# Variants of a nanobody against TsaE

The surface that this nanobody covered on TsaE, a tRNA threonylcarbamoyladenosine biosynthesis protein from Chloroflexota, was formed by helices and adjoining loops, with exposed backbone lying among charged and nonpolar side chains.

Target sequence: MPILDSRTLEFFSRSAEQTRRLGMRLGSLLEKGDVVWLQGDLGSGKTTLVQGIAQGWGSLDPVTSPTFVIVNMYRRPDQVNLYHLDAYRLQDATEAEDLDMELMLEQGALVVEWPERIAAALPEAYLKINMRWIADEQRGLVLLPQGERYDALIADFRRRVLGG

Starting nanobody: QWQLVESGGGLVQAGGSLRLSCTASGFTVSKRFMGWYRQTAGNEREWVAFIRRAGTTNYADSVKGRFTISRDNAKNTVYLQMNSLKPEDTAVYYCAALKNGPGNTLHWGQGTPVTVSS

This is the structural model for those sequences.
């Protein structure tokens, strides 16, 4: 059941490949300046989803966990890149101030894992994705827009998913 | 086995136009990040244009406004319409598709040569 209401989408993925394909569809709709809040416990499939997002974005770089480096950059040929931030090891928004996120958003799109740790340093508008583990490779995903840009993104995504 | 076959290259005078075609087999072009690249002798391949799965496109600054990437899903084909050609556009043009799997590897066609004479 992929749709809860006009502003929220829910998906159930049965495999890493399905999670990656969902990410590919979403990533192809992202634009410069977009922010994705990616929430979920360890093992909920966040990195697999980001692999798909990067493929849909058009990134030429493989996705790896940014746990220790905090931020990875995945290049696209036009140098409008996808930034992948993991805030798990940050204590608060103050530590995030040194990351130059304003520059990242001028040059690309941003996917933030564990965004609640640094919420005060992030833009007020974003697409939230809540991921949960169900069983084996099965995952639940809920997409919640915040802001007019993300309302439009979800409407477009909903139309494409329903239309095939 | 993925295949990309480019065609439509040739000799054209400056100011002229050409349309390159890239027909795919083994996968569906509308589900992939697709791109055009070009290469001159002794240089690295240069990105020219891409089209994403959702249909959004972008272009290198040197061709923006003159080149258009598009696709025909029924023919499983990607096009590069090249207008207002300049001698600097002379190159071998390659079609590329972003391949699934570990890493983000491009799969390439064989290339089609384009020569723009002054």
């Amino acid at each position: 059941m992929p749709i809860l209401d006009s502003r929220t989408l829910e998906f159930f993925s049965r495999s890493a490949e399905q999670t990656r394909r969902l990410g590919m569809r979403l990533g192809s709709l992202l634009e410069k300046g977009d922010v994705v809040w990616l929430q979920g416990d360890l093992g909920s499939g966040k990195t697999t989803l980001v692999q798909g997002i990067a493929q849909g974005w058009g990134s030429l770089d493989p996705v790896t966990s940014p746990t220790f480096v905090i931020v990875n950059m995945y290049r696209r040929p036009d140098q409008v890149n996808l930034y992948h931030l993991d805030a798990y090891r940050l204590q608060d928004a103050t530590e995030a101030e040194d990351l130059d996120m304003e520059l990242m958003l001028e040059q690309g799109a941003l996917v933030v894992e564990w965004p609640e740790r640094i919420a005060a340093a992030l833009p007020e508008a974003y697409l939230k994705i809540n991921m949960r583990w169900i069983a084996d490779e099965q995952r639940g995903l809920v997409l919640l827009p915040q802001g007019e840009r993300y309302d439009a993104l979800i409407a477009d995504f909903r139309r494409r998913v329903l239309g095939g | 086995q993925w295949q990309l076959v480019e065609s439509g290259g040739g000799l054209v005078q400056a100011g002229g136009s050409l349309r390159l075609s890239c027909t795919a087999s083994g996968f569906t072009v509308s589900k992939r990040f697709m791109g055009w690249y070009r290469q001159t002798a002794g240089n690295e391949r240069e990105w020219v244009a891409f089209i994403r799965r959702a249909g959004t496109t972008n272009y290198a600054d040197s061709v923006k406004g003159r080149f258009t990437i598009s696709r025909d899903n029924a023919k499983n084909t990607v096009y590069l319409q090249m207008n207002s050609l300049k001698p600097e556009d002379t190159a071998v043009y390659y079609c590329a598709a972003l391949k699934n799997g570990p890493g983000n590897t491009l799969h390439w066609g064989q290339g089609t040569p384009v020569t723009v004479s002054s």

Residues are numbered sequentially along each chain, without an antibody scheme. At the start, the binder's CDR2 met the target helix around Ser28, and CDR3 lay along the target loop around Leu60. The binder's Phe33, Trp47 and Phe50 covered another target loop, from Arg76 to Asp78.

All structures and effects on binding came from computational prediction, and none was measured. Each design was compared with its parent, the best design up to that point.

## Asn32 and Tyr50

Asparagine in place of Arg32, with tyrosine in place of Phe50, was predicted to impair binding severely. In the parent, Arg32 had only grazed target Met24, while Phe50 had rested against target Arg76 and Asp78. The variant could not be placed reliably on the target, so its contacts offered no explanation.

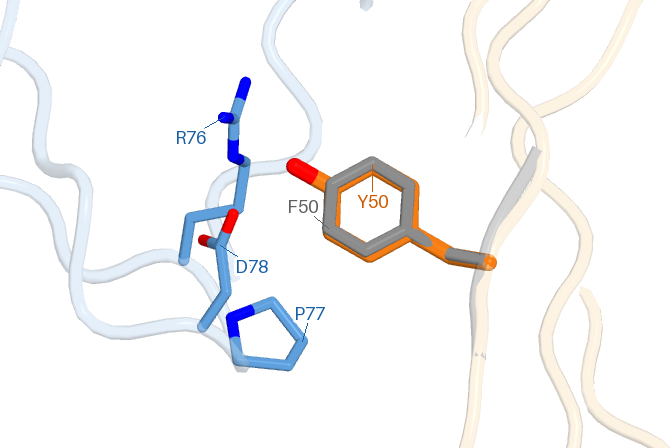
Tyrosine (orange) in place of Phe50 (gray), overlaid on the parent's pose beside target Arg76, Pro77 and Asp78 (blue). Only one of the repeated predictions is pictured each time, with dashes for its possible hydrogen bonds; some don't hold up in repeat predictions, and the text doesn't count them.

## Ile53 and Tyr100

Isoleucine in place of Arg53 and tyrosine in place of Asn100 were predicted to improve binding greatly. Arg53 had sat against the similarly charged target Arg25, whereas isoleucine lay against both Arg25 and Met24. Asn100 had hardly reached the target, but tyrosine contacted target Gln55 and hydrogen-bonded to its backbone. Reduced repulsion and added contact may both have helped, and both swaps were carried forward.

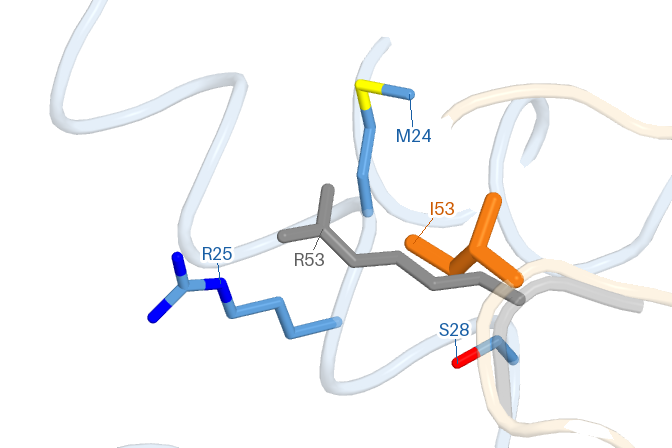
Isoleucine in place of Arg53, beside target Met24, Arg25 and Ser28.

## Asn32 and Met33

With asparagine in place of Arg32 and methionine in place of Phe33, binding was predicted to improve. Neither residue at position 32 kept a steady contact, and methionine covered target Gly58 and Pro77 as phenylalanine had. Binder Ala54 gained a backbone hydrogen bond to target Ser28, but the swapped residues' own contacts did not explain the gain. This design became the parent.

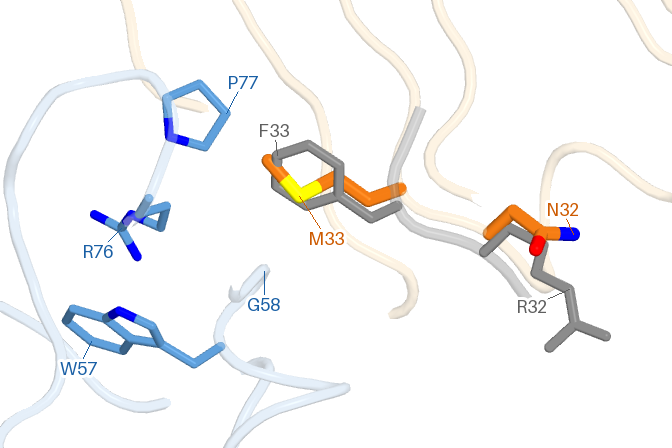
Methionine in place of Phe33 and asparagine in place of Arg32, with target Gly58 and Pro77.

## Ser33 and Tyr52

Serine in place of Met33, combined with tyrosine in place of Arg52, was predicted to impair binding sharply. Arg52 had hydrogen-bonded to the backbone of target Gly27, Ser28 and Leu30, an arrangement that tyrosine's single hydroxyl could hardly reproduce. Serine also offered less surface to target Gly58 and Pro77. These explanations remained tentative because no dependable pose emerged.

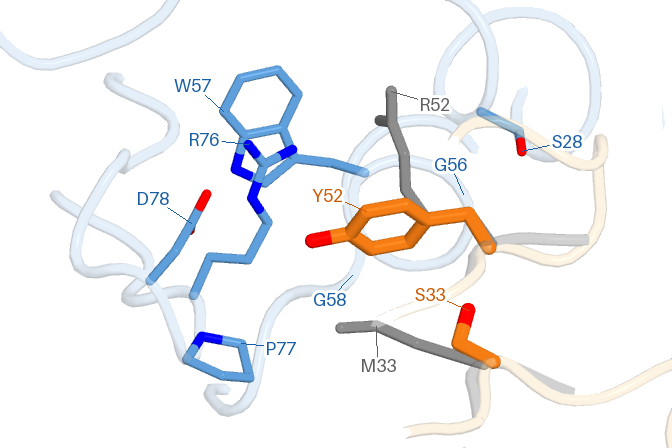
Tyrosine in place of Arg52 and serine in place of Met33, overlaid on the parent's pose near target Ser28, Trp57 and Pro77.

## Tyr54 and Ser98

Putting tyrosine in place of Ala54 and serine in place of Leu98 was predicted to impair binding. Tyrosine reached target Met24 and Arg25 but lacked alanine's backbone hydrogen bonds to target Ser28 and Arg160. Binder Arg52 also lost bonds, suggesting that the bulky ring disturbed CDR2. Serine scarcely touched the target loop where leucine had covered Gly58 and Leu60.

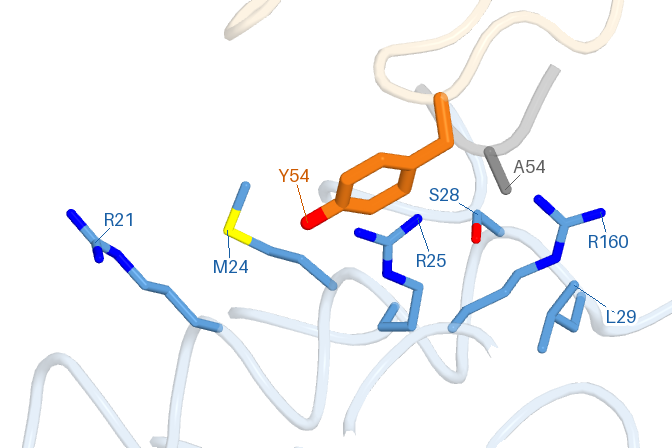
Tyrosine in place of Ala54, among target Met24, Arg25, Ser28 and Arg160.

## Asp58 and Thr98

The next design carried aspartate in place of Asn58 and threonine in place of Leu98, a pair predicted to impair binding greatly. Aspartate formed a salt bridge with target Arg76 but also approached the negative target Asp78, which may have offset the benefit. The shorter, more polar threonine gave up leucine's close fit against target Gly58 and Leu60.

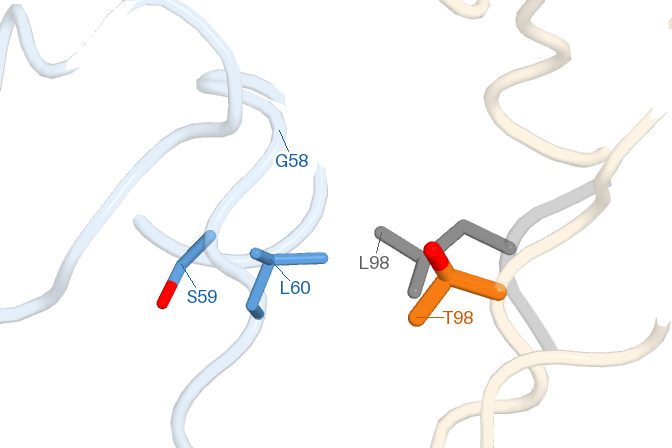
Threonine in place of Leu98, beside target Gly58, Ser59 and Leu60.

## Thr52 and Arg54

Threonine in place of Arg52 and arginine in place of Ala54 were predicted to impair binding. The binder shifted, and Arg54 formed salt bridges with target Glu31 and Asp156, although near the positive target Arg149. Threonine merely brushed target Arg76. The new ion pairs apparently did not make up for the hydrogen bonds lost around target Ser28.

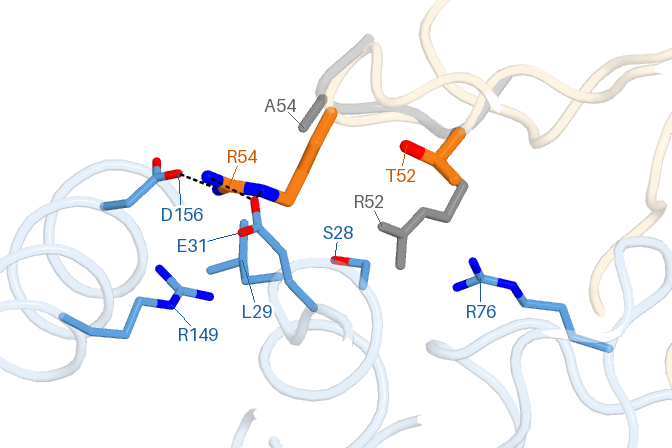
Arginine in place of Ala54 and threonine in place of Arg52, with the parent overlaid on the new pose, near target Ser28, Glu31 and Asp156.

## Arg54 and Leu100

Arginine in place of Ala54, this time with leucine in place of Tyr100, was predicted to impair binding severely. The same salt bridges formed and the pose shifted again, drawing binder Met33 off target Gly58 and Pro77. Leucine could not supply tyrosine's hydrogen bonds to the backbone of target Gln55 and Ser59. Either swap could have contributed to the loss.

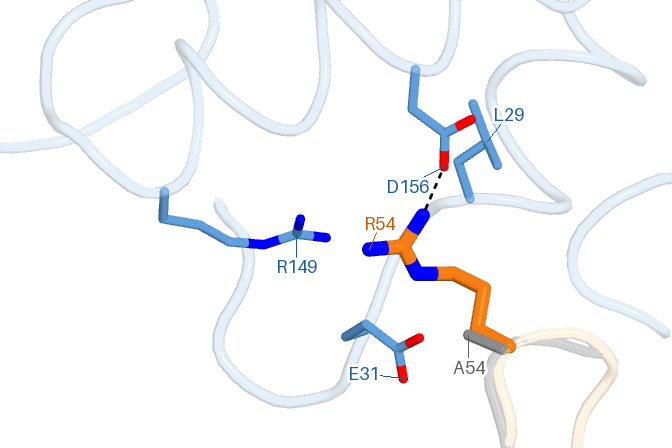
Arginine in place of Ala54, with the parent overlaid on the new pose, near target Glu31, Arg149 and Asp156.

## Phe33 and Ile104

Phenylalanine in place of Met33, together with isoleucine in place of Asn104, was predicted to improve binding. Position 33 still covered target Gly58 and Pro77. Asn104 had touched target Leu60 and hydrogen-bonded to the neighbouring backbone, whereas isoleucine lay along target Leu60, Asp61 and Pro62. Broader nonpolar contact may have outweighed those bonds, although neither swap was tested alone. Both passed into the new parent.

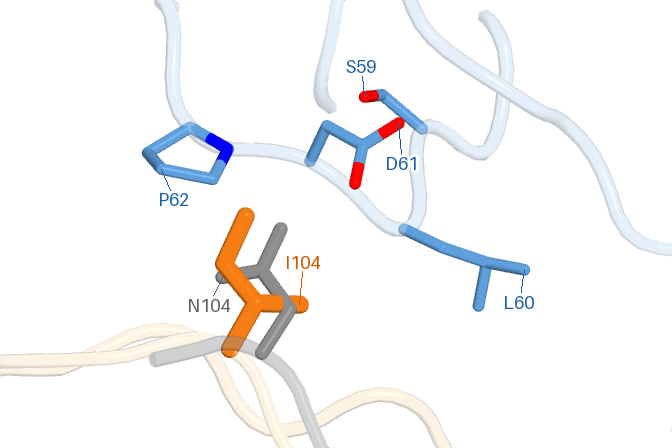
Isoleucine in place of Asn104, along target Ser59 to Pro62.

## Leu52 and Val53

Leucine in place of Arg52 and valine in place of Ile53 were predicted to impair binding. Leucine kept contact with target Trp57 but had no side-chain donor for the backbone of target Gly27 and Leu30. Valine, one carbon smaller than isoleucine, no longer rested on target Met24. Both changes plausibly loosened CDR2's hold on the helix.

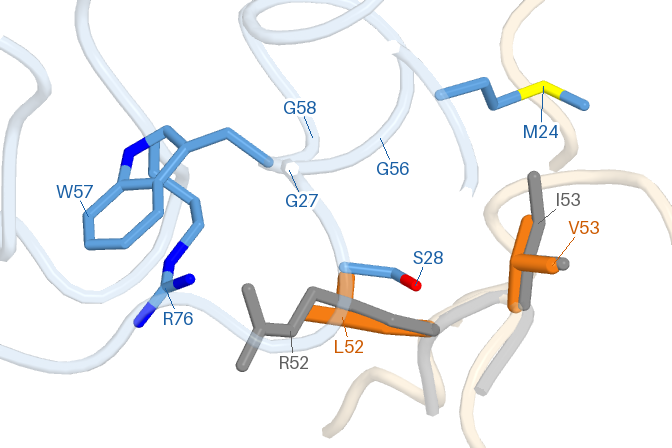
Leucine in place of Arg52 and valine in place of Ile53, near target Met24, Ser28 and Trp57.

## Leu52 and Tyr98

When leucine in place of Arg52 was paired with tyrosine in place of Leu98, the swaps were predicted to impair binding greatly. Leu52 made only glancing contacts, and binder Ala54 and Thr56 lost their hydrogen bonds to target Ser28. Tyrosine retained target Leu60 but not Gly58, so contact thinned at both the helix and the loop.

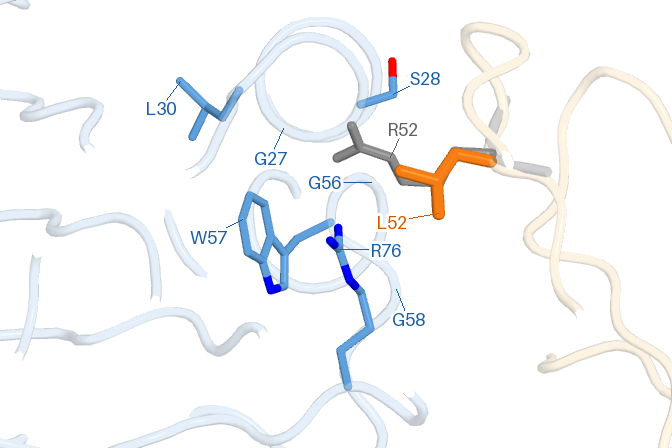
Leucine in place of Arg52, near target Gly27, Ser28, Leu30 and Trp57.

## Tyr50 and Lys52

Tyrosine in place of Phe50, with lysine in place of Arg52, was predicted to impair binding sharply. Tyrosine added hydrogen bonds to target Arg76 and Asp78, and lysine bonded to the backbone of target Ser28 and Leu30, though not Gly27. Binder Ile53 and Thr56, however, lost their contacts with target Met24 and Ser28, respectively. CDR2 may have sat less well, but the contacts did not fully explain so large a loss.

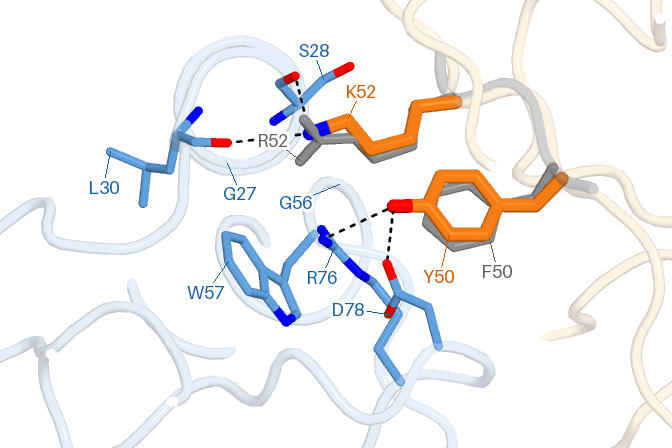
Lysine in place of Arg52 and tyrosine in place of Phe50, with target Ser28, Leu30, Arg76 and Asp78.

## Tyr52 and Trp98

Introducing tyrosine in place of Arg52 and tryptophan in place of Leu98 was predicted to impair binding severely. No trustworthy model of the complex resulted. The large rings may have fitted poorly where arginine had bonded to target backbone and leucine had lain against target Gly58 and Leu60.

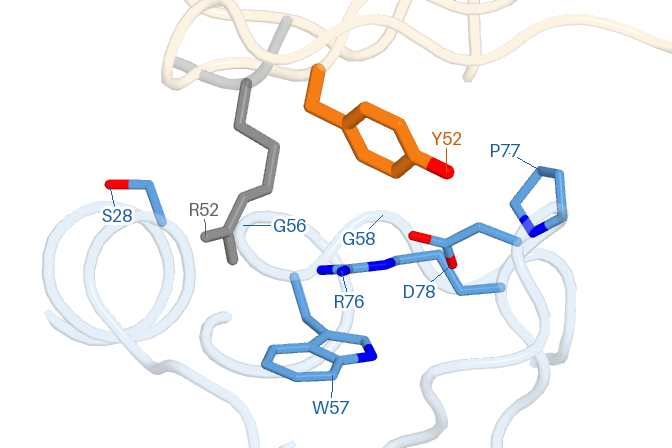
Tyrosine in place of Arg52, overlaid on the parent's pose near target Ser28, Trp57 and Arg76.

## Leu100 and Asn104

Leucine in place of Tyr100 and asparagine in place of Ile104 were predicted to impair binding greatly. Leucine still touched target Gln55 but lost the hydrogen bond to the backbone of target Ser59. Asparagine bonded to the backbone of both residues, yet gave up isoleucine's contact with target Leu60 through Pro62. The new bonds appeared to be an inadequate exchange.

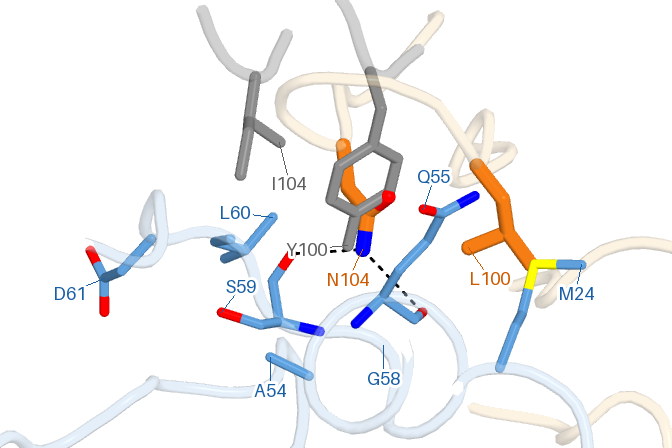
Asparagine in place of Ile104 and leucine in place of Tyr100, near target Gln55, Ser59 and Leu60.

## Ile33 and Glu54

Isoleucine in place of Phe33, alongside glutamate in place of Ala54, was predicted to impair binding. Glutamate formed salt bridges with target Arg25 and Arg160. Isoleucine, however, lost the ring's fit against target Gly58 and Pro77, and binder Phe50 came away from target Arg76 and Asp78. The lost packing may have outweighed the favorable charges.

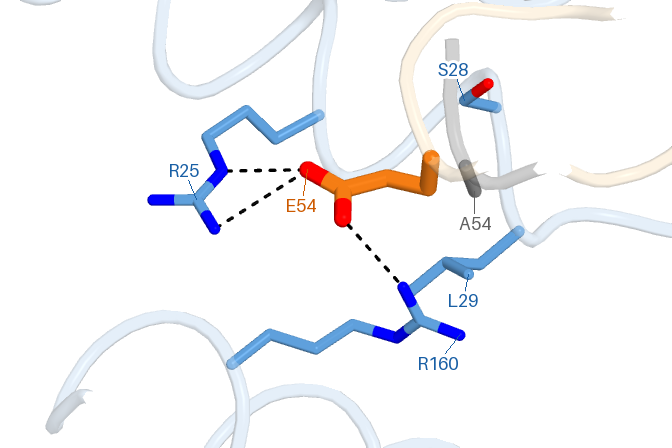
Glutamate in place of Ala54, among target Arg25, Ser28, Leu29 and Arg160.

## The best design and the target's preferences

The best design of the series was the one that introduced Phe33 and Ile104. It differed from the start by Asn32, Ile53, Tyr100 and Ile104, which together were predicted to improve binding greatly, and its interface was modelled with confidence.

Final nanobody: QWQLVESGGGLVQAGGSLRLSCTASGFTVSKNFMGWYRQTAGNEREWVAFIRIAGTTNYADSVKGRFTISRDNAKNTVYLQMNSLKPEDTAVYYCAALKYGPGITLHWGQGTPVTVSS

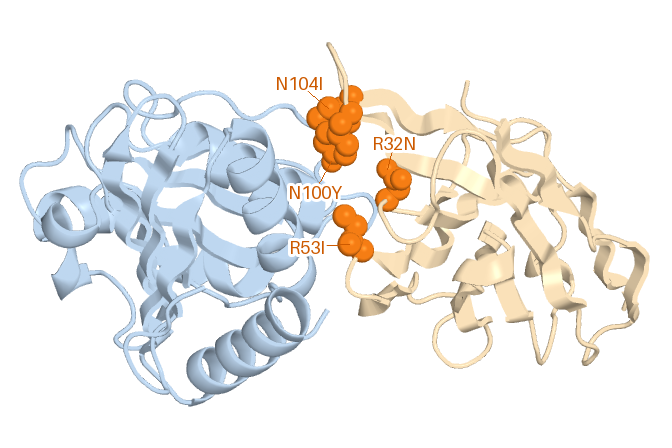
The final complex, with the target pale blue, the binder pale orange and side chains that differ from the start as orange spheres.

At the target helix, the predictions favored a binder with arginine at position 52 to donate hydrogen bonds to exposed backbone, nonpolar isoleucine at 53 against target Met24, and small alanine at 54, which joined Thr56 in bonding to target Ser28. Along the target's Gln55 to Pro62 stretch, they favored leucine at binder position 98, hydrogen-bonding tyrosine at 100, and aliphatic residues at 104 and 106. Around target Pro77, they favored broad nonpolar side chains: phenylalanine or methionine at binder position 33, beside Trp47 and Phe50.

Because the swaps came in pairs, these individual preferences remained inferences. The predictions argued against replacing binder Arg52, even with lysine, against enlarging position 54, and against small polar or aromatic residues at 98. Added salt bridges and hydrogen bonds brought no predicted benefit in designs that also lost their close fit elsewhere on the target.